Interviewer: The target is an ArsR family transcriptional regulator from Hyphomicrobiales.

Target sequence: MPTVVCNSQSIENAAQEIATLLRAVANERRLLILCRLVELGEASVNSLADSIGLSQSALSQHLGKMRDEGLVTYRRESQTSWYRIADARIERLLATLHELYCKPTKRR

Starting minibinder sequence: SGMSIADQFREFIRKIRRMRREGRSGFEIFREVLRFFERIADEFGRRRSDPSNMPDIEAAFALLGELLELLREIARS

The two are predicted to dock like this:
Amino acid sequence: MPTVVCNSQSIENAAQEIATLLRAVANERRLLILCRLVELGEASVNSLADSIGLSQSALSQHLGKMRDEGLVTYRRESQTSWYRIADARIERLLATLHELYCKPTKRR
Amino acid sequence: SGMSIADQFREFIRKIRRMRREGRSGFEIFREVLRFFERIADEFGRRRSDPSNMPDIEAAFALLGELLELLREIARS
Repeated sequence: MPTVVCNSQSIENAAQEIATLLRAVANERRLLILCRLVELGEASVNSLADSIGLSQSALSQHLGKMRDEGLVTYRRESQTSWYRIADARIERLLATLHELYCKPTKRR
Repeated sequence: SGMSIADQFREFIRKIRRMRREGRSGFEIFREVLRFFERIADEFGRRRSDPSNMPDIEAAFALLGELLELLREIARS
């Protein structure tokens, strides 16, 4: 059994982090962005926008908010920001959701 | 309503198991999971600052783990 959090502030923080994650993955647009990042590993705003059919400005707004929320991070190379999923736990959840999405019917 | 977060998880887990027995598609299950995640995120957000909710929140964390394991089993089958 995992060790439980020993105080209410730590539990409150974990609940906030979980709420943020669940709300983000429940948002269809953000889920699309996050799943595409899992598939690519990392991506520039331009390449990601092209692959999912959003304008660069709309995508940048989503990425900025998700970065502030701790869901994605980026590295800078030259003048390009390369975004990726921030956390292995988030990546595992997204992979599971993606696999369910790609399972149109139970085995015949 | 007055249903605890943990009870909402237990009810949803039963729903997913039922959908699996009925042969519902992975996509149908995926859509239900998204709807549930939206609802339950609001519940966590609303209840996190009241210390009397901490046992419920801790139980819900364990049940989230159980749900994720179930979804992984379904996705692999």

Designer: None of these binders has been made or tested; all structures and binding effects are predictions.

Interviewer: The first round mutates the starting binder, our initial template. What does L64E do?

Designer: Predicted binding is reduced. Leu64, on binder helix 3, rests against the target's Ile18, and the glutamate variant has no reliable placement. Burying a charge beside that nonpolar side chain is probably costly.

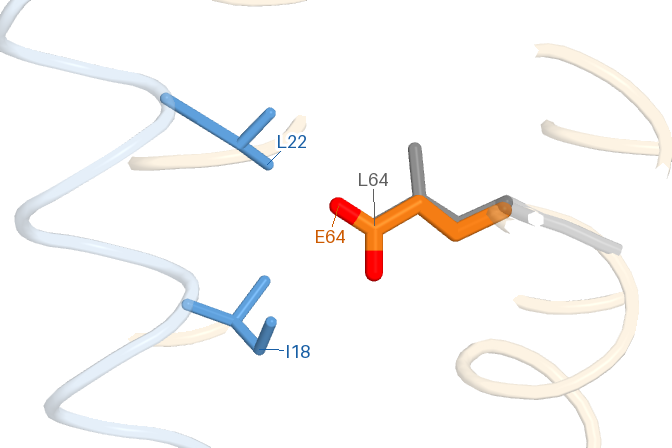
L64E, with the old side chain in gray, the new one in orange, and target Ile18 and Leu22 in blue. Only one of the repeated predictions is pictured each time, with dashes for its possible hydrogen bonds; some don't hold up in repeat predictions, and the text doesn't count them.

Interviewer: What about F27E, on helix 2?

Designer: It is predicted to be deleterious. Phe27 lays its ring against target Tyr101 and shares a backbone hydrogen bond with target Leu100. The variant's pose is uncertain, but glutamate could make the same backbone bond, so the likely problem is trading a ring for a charge.

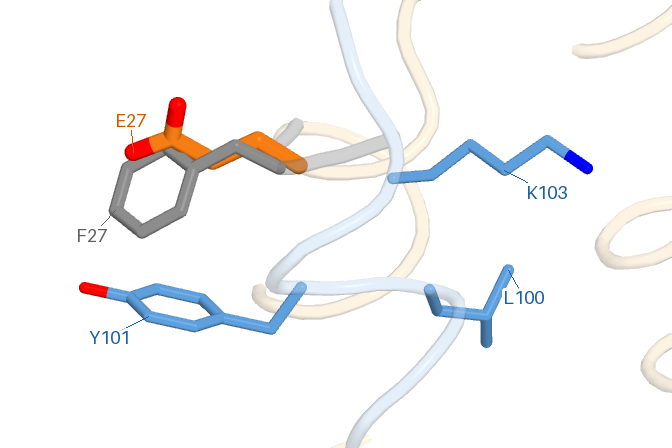
F27E beside target Leu100, Tyr101 and Lys103.

Interviewer: And F37Y?

Designer: Predicted affinity falls. Phe37, on helix 2, sits among the target's Leu22, Val25, Leu93 and Leu97. Tyrosine adds only a hydroxyl, yet no dependable pose emerges. This greasy pocket may offer that group neither room nor a partner.

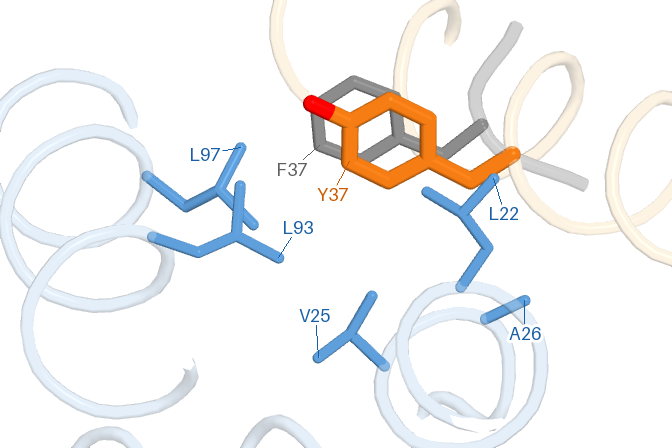
F37Y among target Leu22, Val25, Ala26, Leu93 and Leu97.

Interviewer: How does F30H/E58L fare?

Designer: The predicted effect is negative. Phe30 on helix 2 contacts target Leu31, Leu97, Leu100 and Tyr101, while Glu58 on helix 3 meets target Ile11. With both changed and the complex poorly defined, neither mutation can take the blame alone.

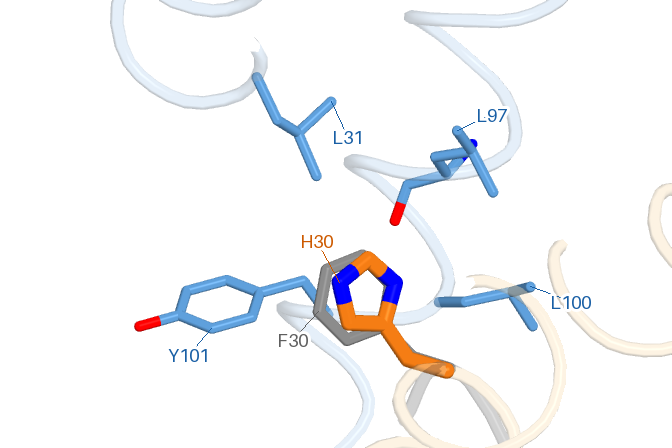
F30H laid onto the template's pose, with target Leu31, Leu97, Leu100 and Tyr101.

Interviewer: What happens with V33S/S77A?

Designer: It is inferior by the score. Val33 on helix 2 grazes target Leu97, and the binder's terminal Ser77 hydrogen-bonds through its backbone to target Lys103. Alanine could keep that bond, so lost nonpolar bulk at 33 is a plausible cause, though there is no trustworthy pose to check.

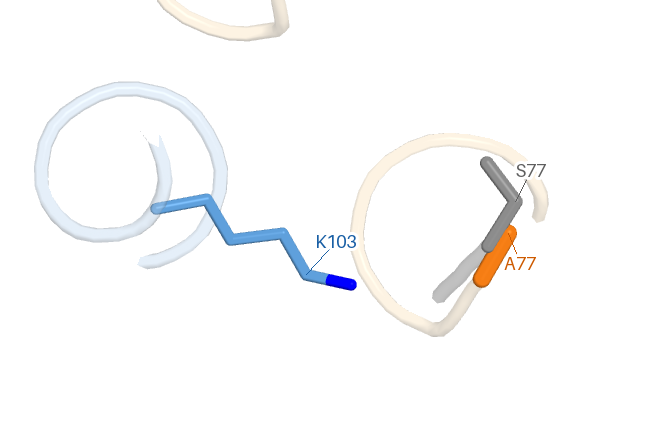
S77A beside target Lys103.

Interviewer: And R24E?

Designer: Predicted binding is essentially unchanged, so the template stays. Neither arginine nor glutamate holds a lasting target contact from this loop position, which may be why reversing the charge matters little.

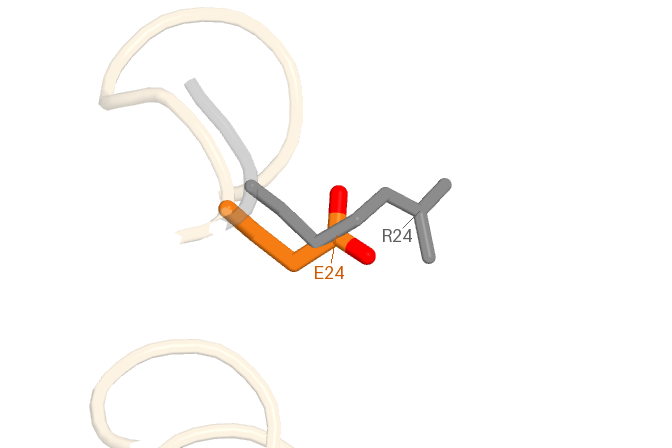
R24E, with no target residue near enough to draw.

Interviewer: What does D7A/R48S give?

Designer: It is predicted to be neutral and is not kept. Position 7, on helix 1, engages the target in neither form. Arg48 on helix 2 lies along target Glu12 and Gln16. Serine gives up that packing but still hydrogen-bonds to Gln16, which may suffice.

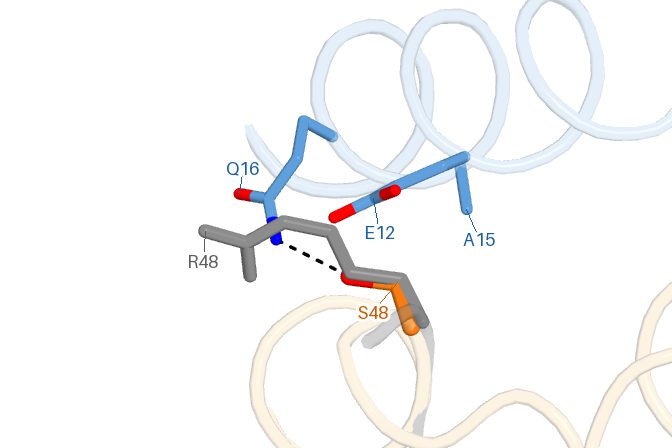
R48S with target Glu12, Ala15 and Gln16.

Interviewer: How about L68V/L71K, both on helix 3?

Designer: Predicted affinity falls, and the binder's placement becomes uncertain. Leu68 brushes target Leu93, and Leu71 leans on target Leu100. Shortening one and charging the other probably makes this face a poorer match for those leucines.

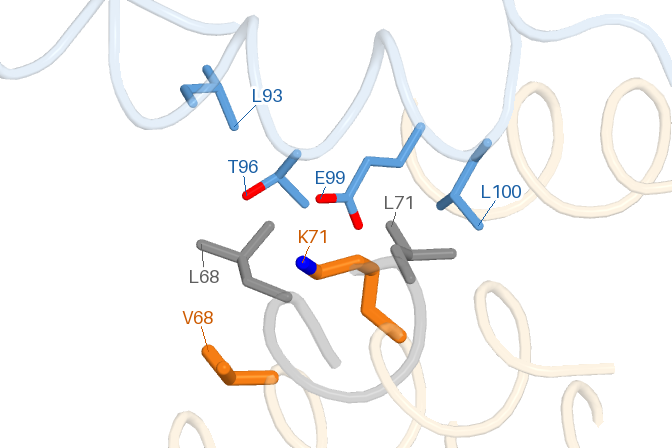
L68V/L71K with target Leu93, Thr96, Glu99 and Leu100.

Interviewer: And S25R/I40F?

Designer: Predicted binding is reduced. The binder's loop residue Ser25 has no consistent partner, and Ile40 on helix 2 only skims target Leu22. Both replacements are larger and might cause crowding, but without a reliable pose the contacts don't explain the result.

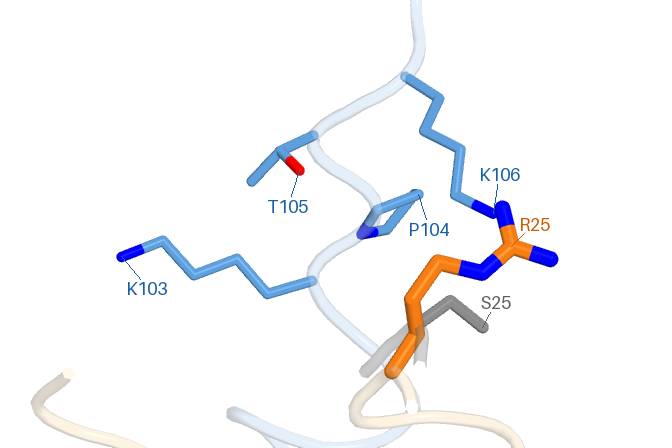
S25R near target Lys103, Pro104, Thr105 and Lys106.

Interviewer: What does R72E do?

Designer: Predicted binding is improved, and this becomes the template. Arg72 on helix 3 only just reaches target Thr96. Glutamate settles against Thr96 and forms a salt bridge with target Arg92. The gain likely comes from offering that arginine an opposite charge.

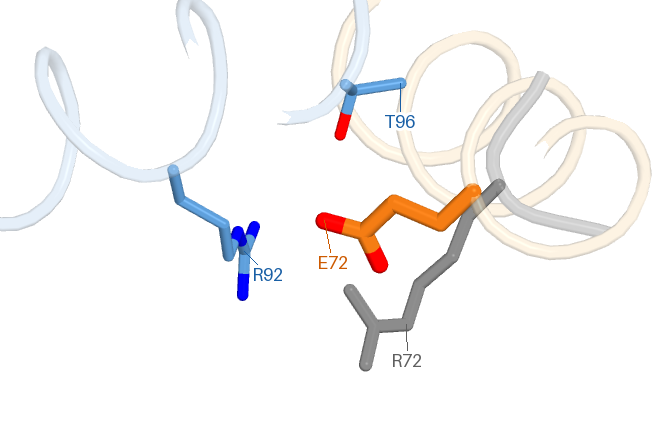
R72E with target Arg92 and Thr96.

Interviewer: What about F37I/S49R?

Designer: Predicted affinity falls sharply, with no well-defined complex. Ser49, in a binder loop, hardly meets target Glu12, whereas Phe37 fills the hydrophobic pocket. A shorter, branched isoleucine may fit it poorly, consistent with the sensitivity to F37Y, though the arginine could contribute.

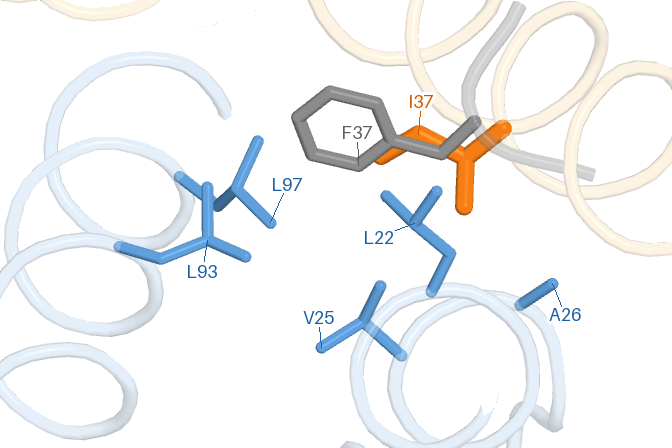
F37I among target Leu22, Val25, Ala26, Leu93 and Leu97.

Interviewer: And F30Q/M54H?

Designer: Predicted affinity rises sharply, and both mutations enter the template. Gln30 loses phenylalanine's contact with target Leu31 but keeps Leu100 and Tyr101, and its amide hydrogen-bonds to the backbone of target Leu97. On helix 3, His54 meets target Ile11 as methionine does. Elsewhere, binder Phe44 gains target Ala15, while binder Ala41 loses target Leu22. The gain cannot be assigned to either mutation alone.

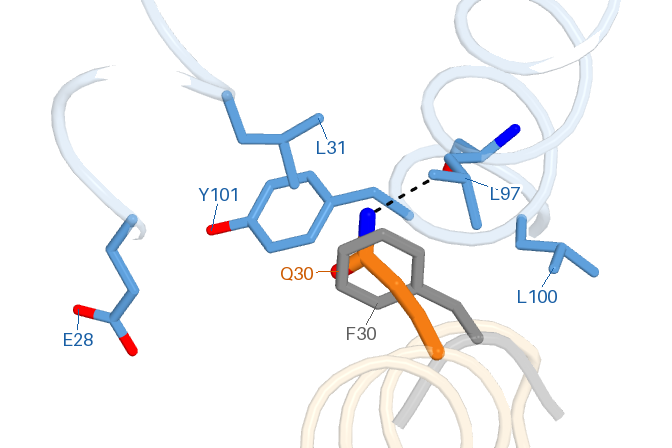
F30Q with target Glu28, Leu31, Leu97, Leu100 and Tyr101.

Interviewer: What does Q30L do on that template?

Designer: The predicted effect is neutral, so glutamine stays. Leucine contacts target Leu97 and Tyr101 without the hydrogen bond. That suggests the bond is dispensable, or that nonpolar packing makes up for it.

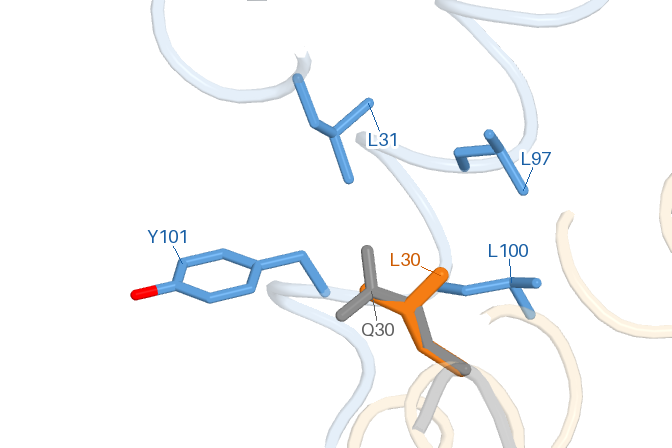
Q30L with target Leu31, Leu97, Leu100 and Tyr101.

Interviewer: How does G26A/G65Y fare?

Designer: It is predicted to be strongly deleterious. On helix 2, Gly26 lightly touches target Leu100 and Lys103, and alanine retains only the Leu100 contact. On helix 3, Tyr65 reaches target Met1 where glycine has no regular partner. Binder Ala41 regains target Leu22 and binder Ser49 bonds to target Glu12, but binder Glu72 leaves target Thr96. Added bulk at either glycine may shift the fit, although the contacts hardly explain so large a drop.

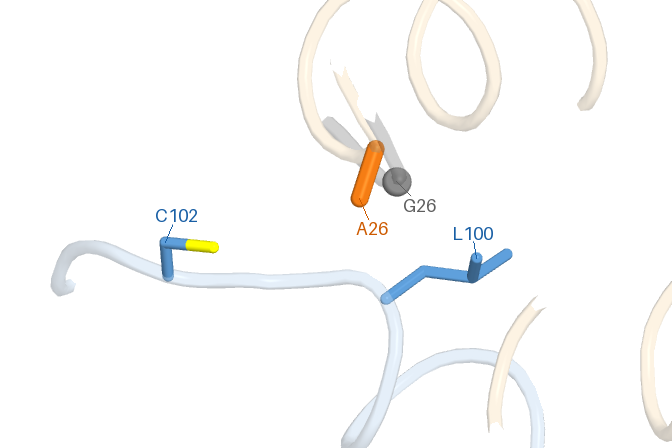
G26A near target Leu100 and Cys102.

Interviewer: And S25A/S49N, both in loops?

Designer: The predicted effect is positive, and the pair joins the template. Ala25 rests on target Thr105, which serine only grazes, while Asn49 remains at the fringe of target Glu12. Binder Phe61 also picks up target Met1. A small methyl group may suit the threonine, but neither mutation is isolated.

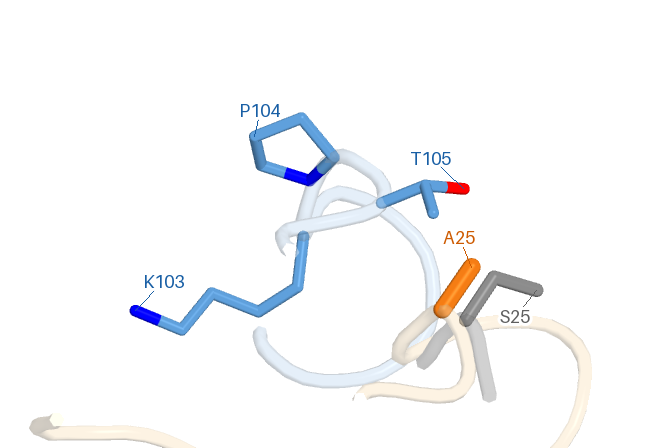
S25A with target Lys103, Pro104 and Thr105.

Interviewer: What happens with E22K/A25V?

Designer: Predicted binding is reduced. Glu22 on helix 1 hydrogen-bonds through its backbone to target Arg107, and lysine does not. Val25 loses target Thr105, and binder Gly26 loses its backbone bond with target Lys103. Charge repulsion, valine's branching or both may push the target's tail away.

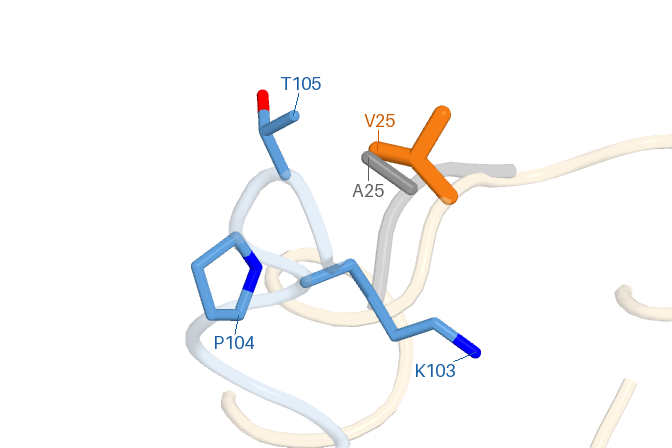
A25V with target Lys103, Pro104 and Thr105.

Interviewer: What about H54R?

Designer: It is far inferior by the score. Arginine still contacts target Ile11, but binder Arg48 loses its salt bridge, hydrogen bond and packing with target Glu12. A long, positive side chain at 54 may disturb that neighborhood, though the neutral round containing R48S cautions against blaming those losses alone.

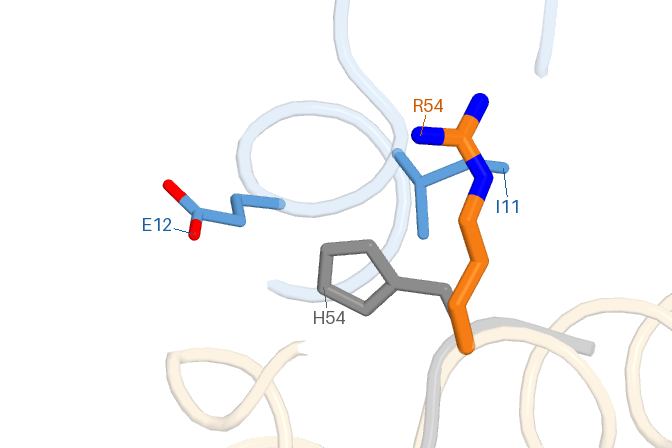
H54R beside target Ile11 and Glu12.

Interviewer: And N49K/E72Q?

Designer: Predicted affinity falls. Lys49, like asparagine, scarcely reaches target Glu12. Gln72 keeps target Thr96 but loses Arg92 and the salt bridge, and binder Phe27 slips off target Tyr101. Glutamine has glutamate's shape without its charge, so this supports a role for that charge, although Lys49 may also matter.

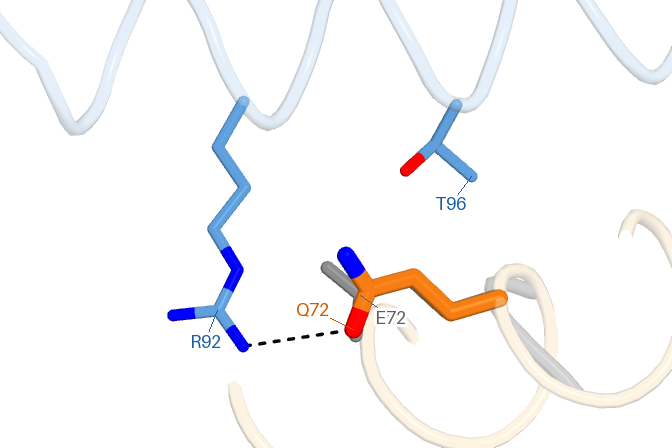
E72Q with target Arg92 and Thr96.

Interviewer: What does A41E/R48N do?

Designer: Predicted binding is greatly reduced. Ala41 on helix 2 nestles against target Ala19 and Arg23. Glutamate meets target Leu22 and Ala26 instead, and binder Asp42 loses its salt bridge to Arg23. Asn48 gives up target Glu12 and Gln16, keeping only a faint contact with Ala15. Since an earlier template tolerates serine at 48, I suspect size and charge at 41, but the round doesn't separate the mutations.

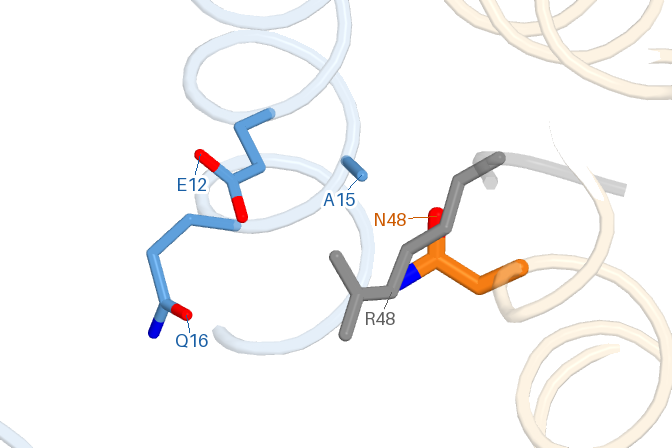
R48N with target Glu12, Ala15 and Gln16.

Interviewer: Which design is best overall?

Designer: The one carrying S25A/F30Q/S49N/M54H/R72E. It is far superior to the start by the score, and its interface is predicted with confidence.

Its sequence: SGMSIADQFREFIRKIRRMRREGRAGFEIQREVLRFFERIADEFGRRRNDPSNHPDIEAAFALLGELLELLEEIARS

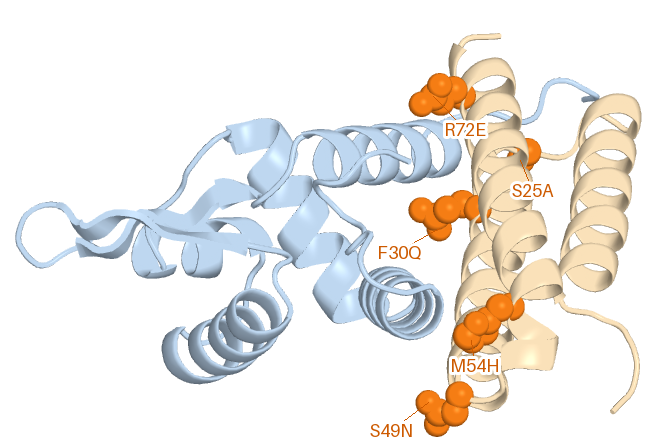
The whole final complex, with the target in pale blue, the binder in pale orange, and side chains that differ from the start as orange spheres.

Interviewer: So what does this target want from a binder?

Designer: The predictions favor a hydrophobic face on binder helices 2 and 3. Phe37 fills the pocket at target Leu22, Val25 and Leu93, Phe27 meets target Tyr101, and Leu71 covers target Leu100. Binder Leu34, Phe44 and Phe61 extend that face, though no round varies them.

Around it, they favor glutamate at binder position 72, opposite target Arg92. Glutamine and leucine do about equally well at 30, and histidine is much preferred to arginine at 54. Evidence from paired mutations points more tentatively to small residues at 25, 26, 41 and 65.

They argue against charges on the nonpolar face, even an added hydroxyl at 37, and probably extra bulk where the binder approaches the target's helices or tail closely.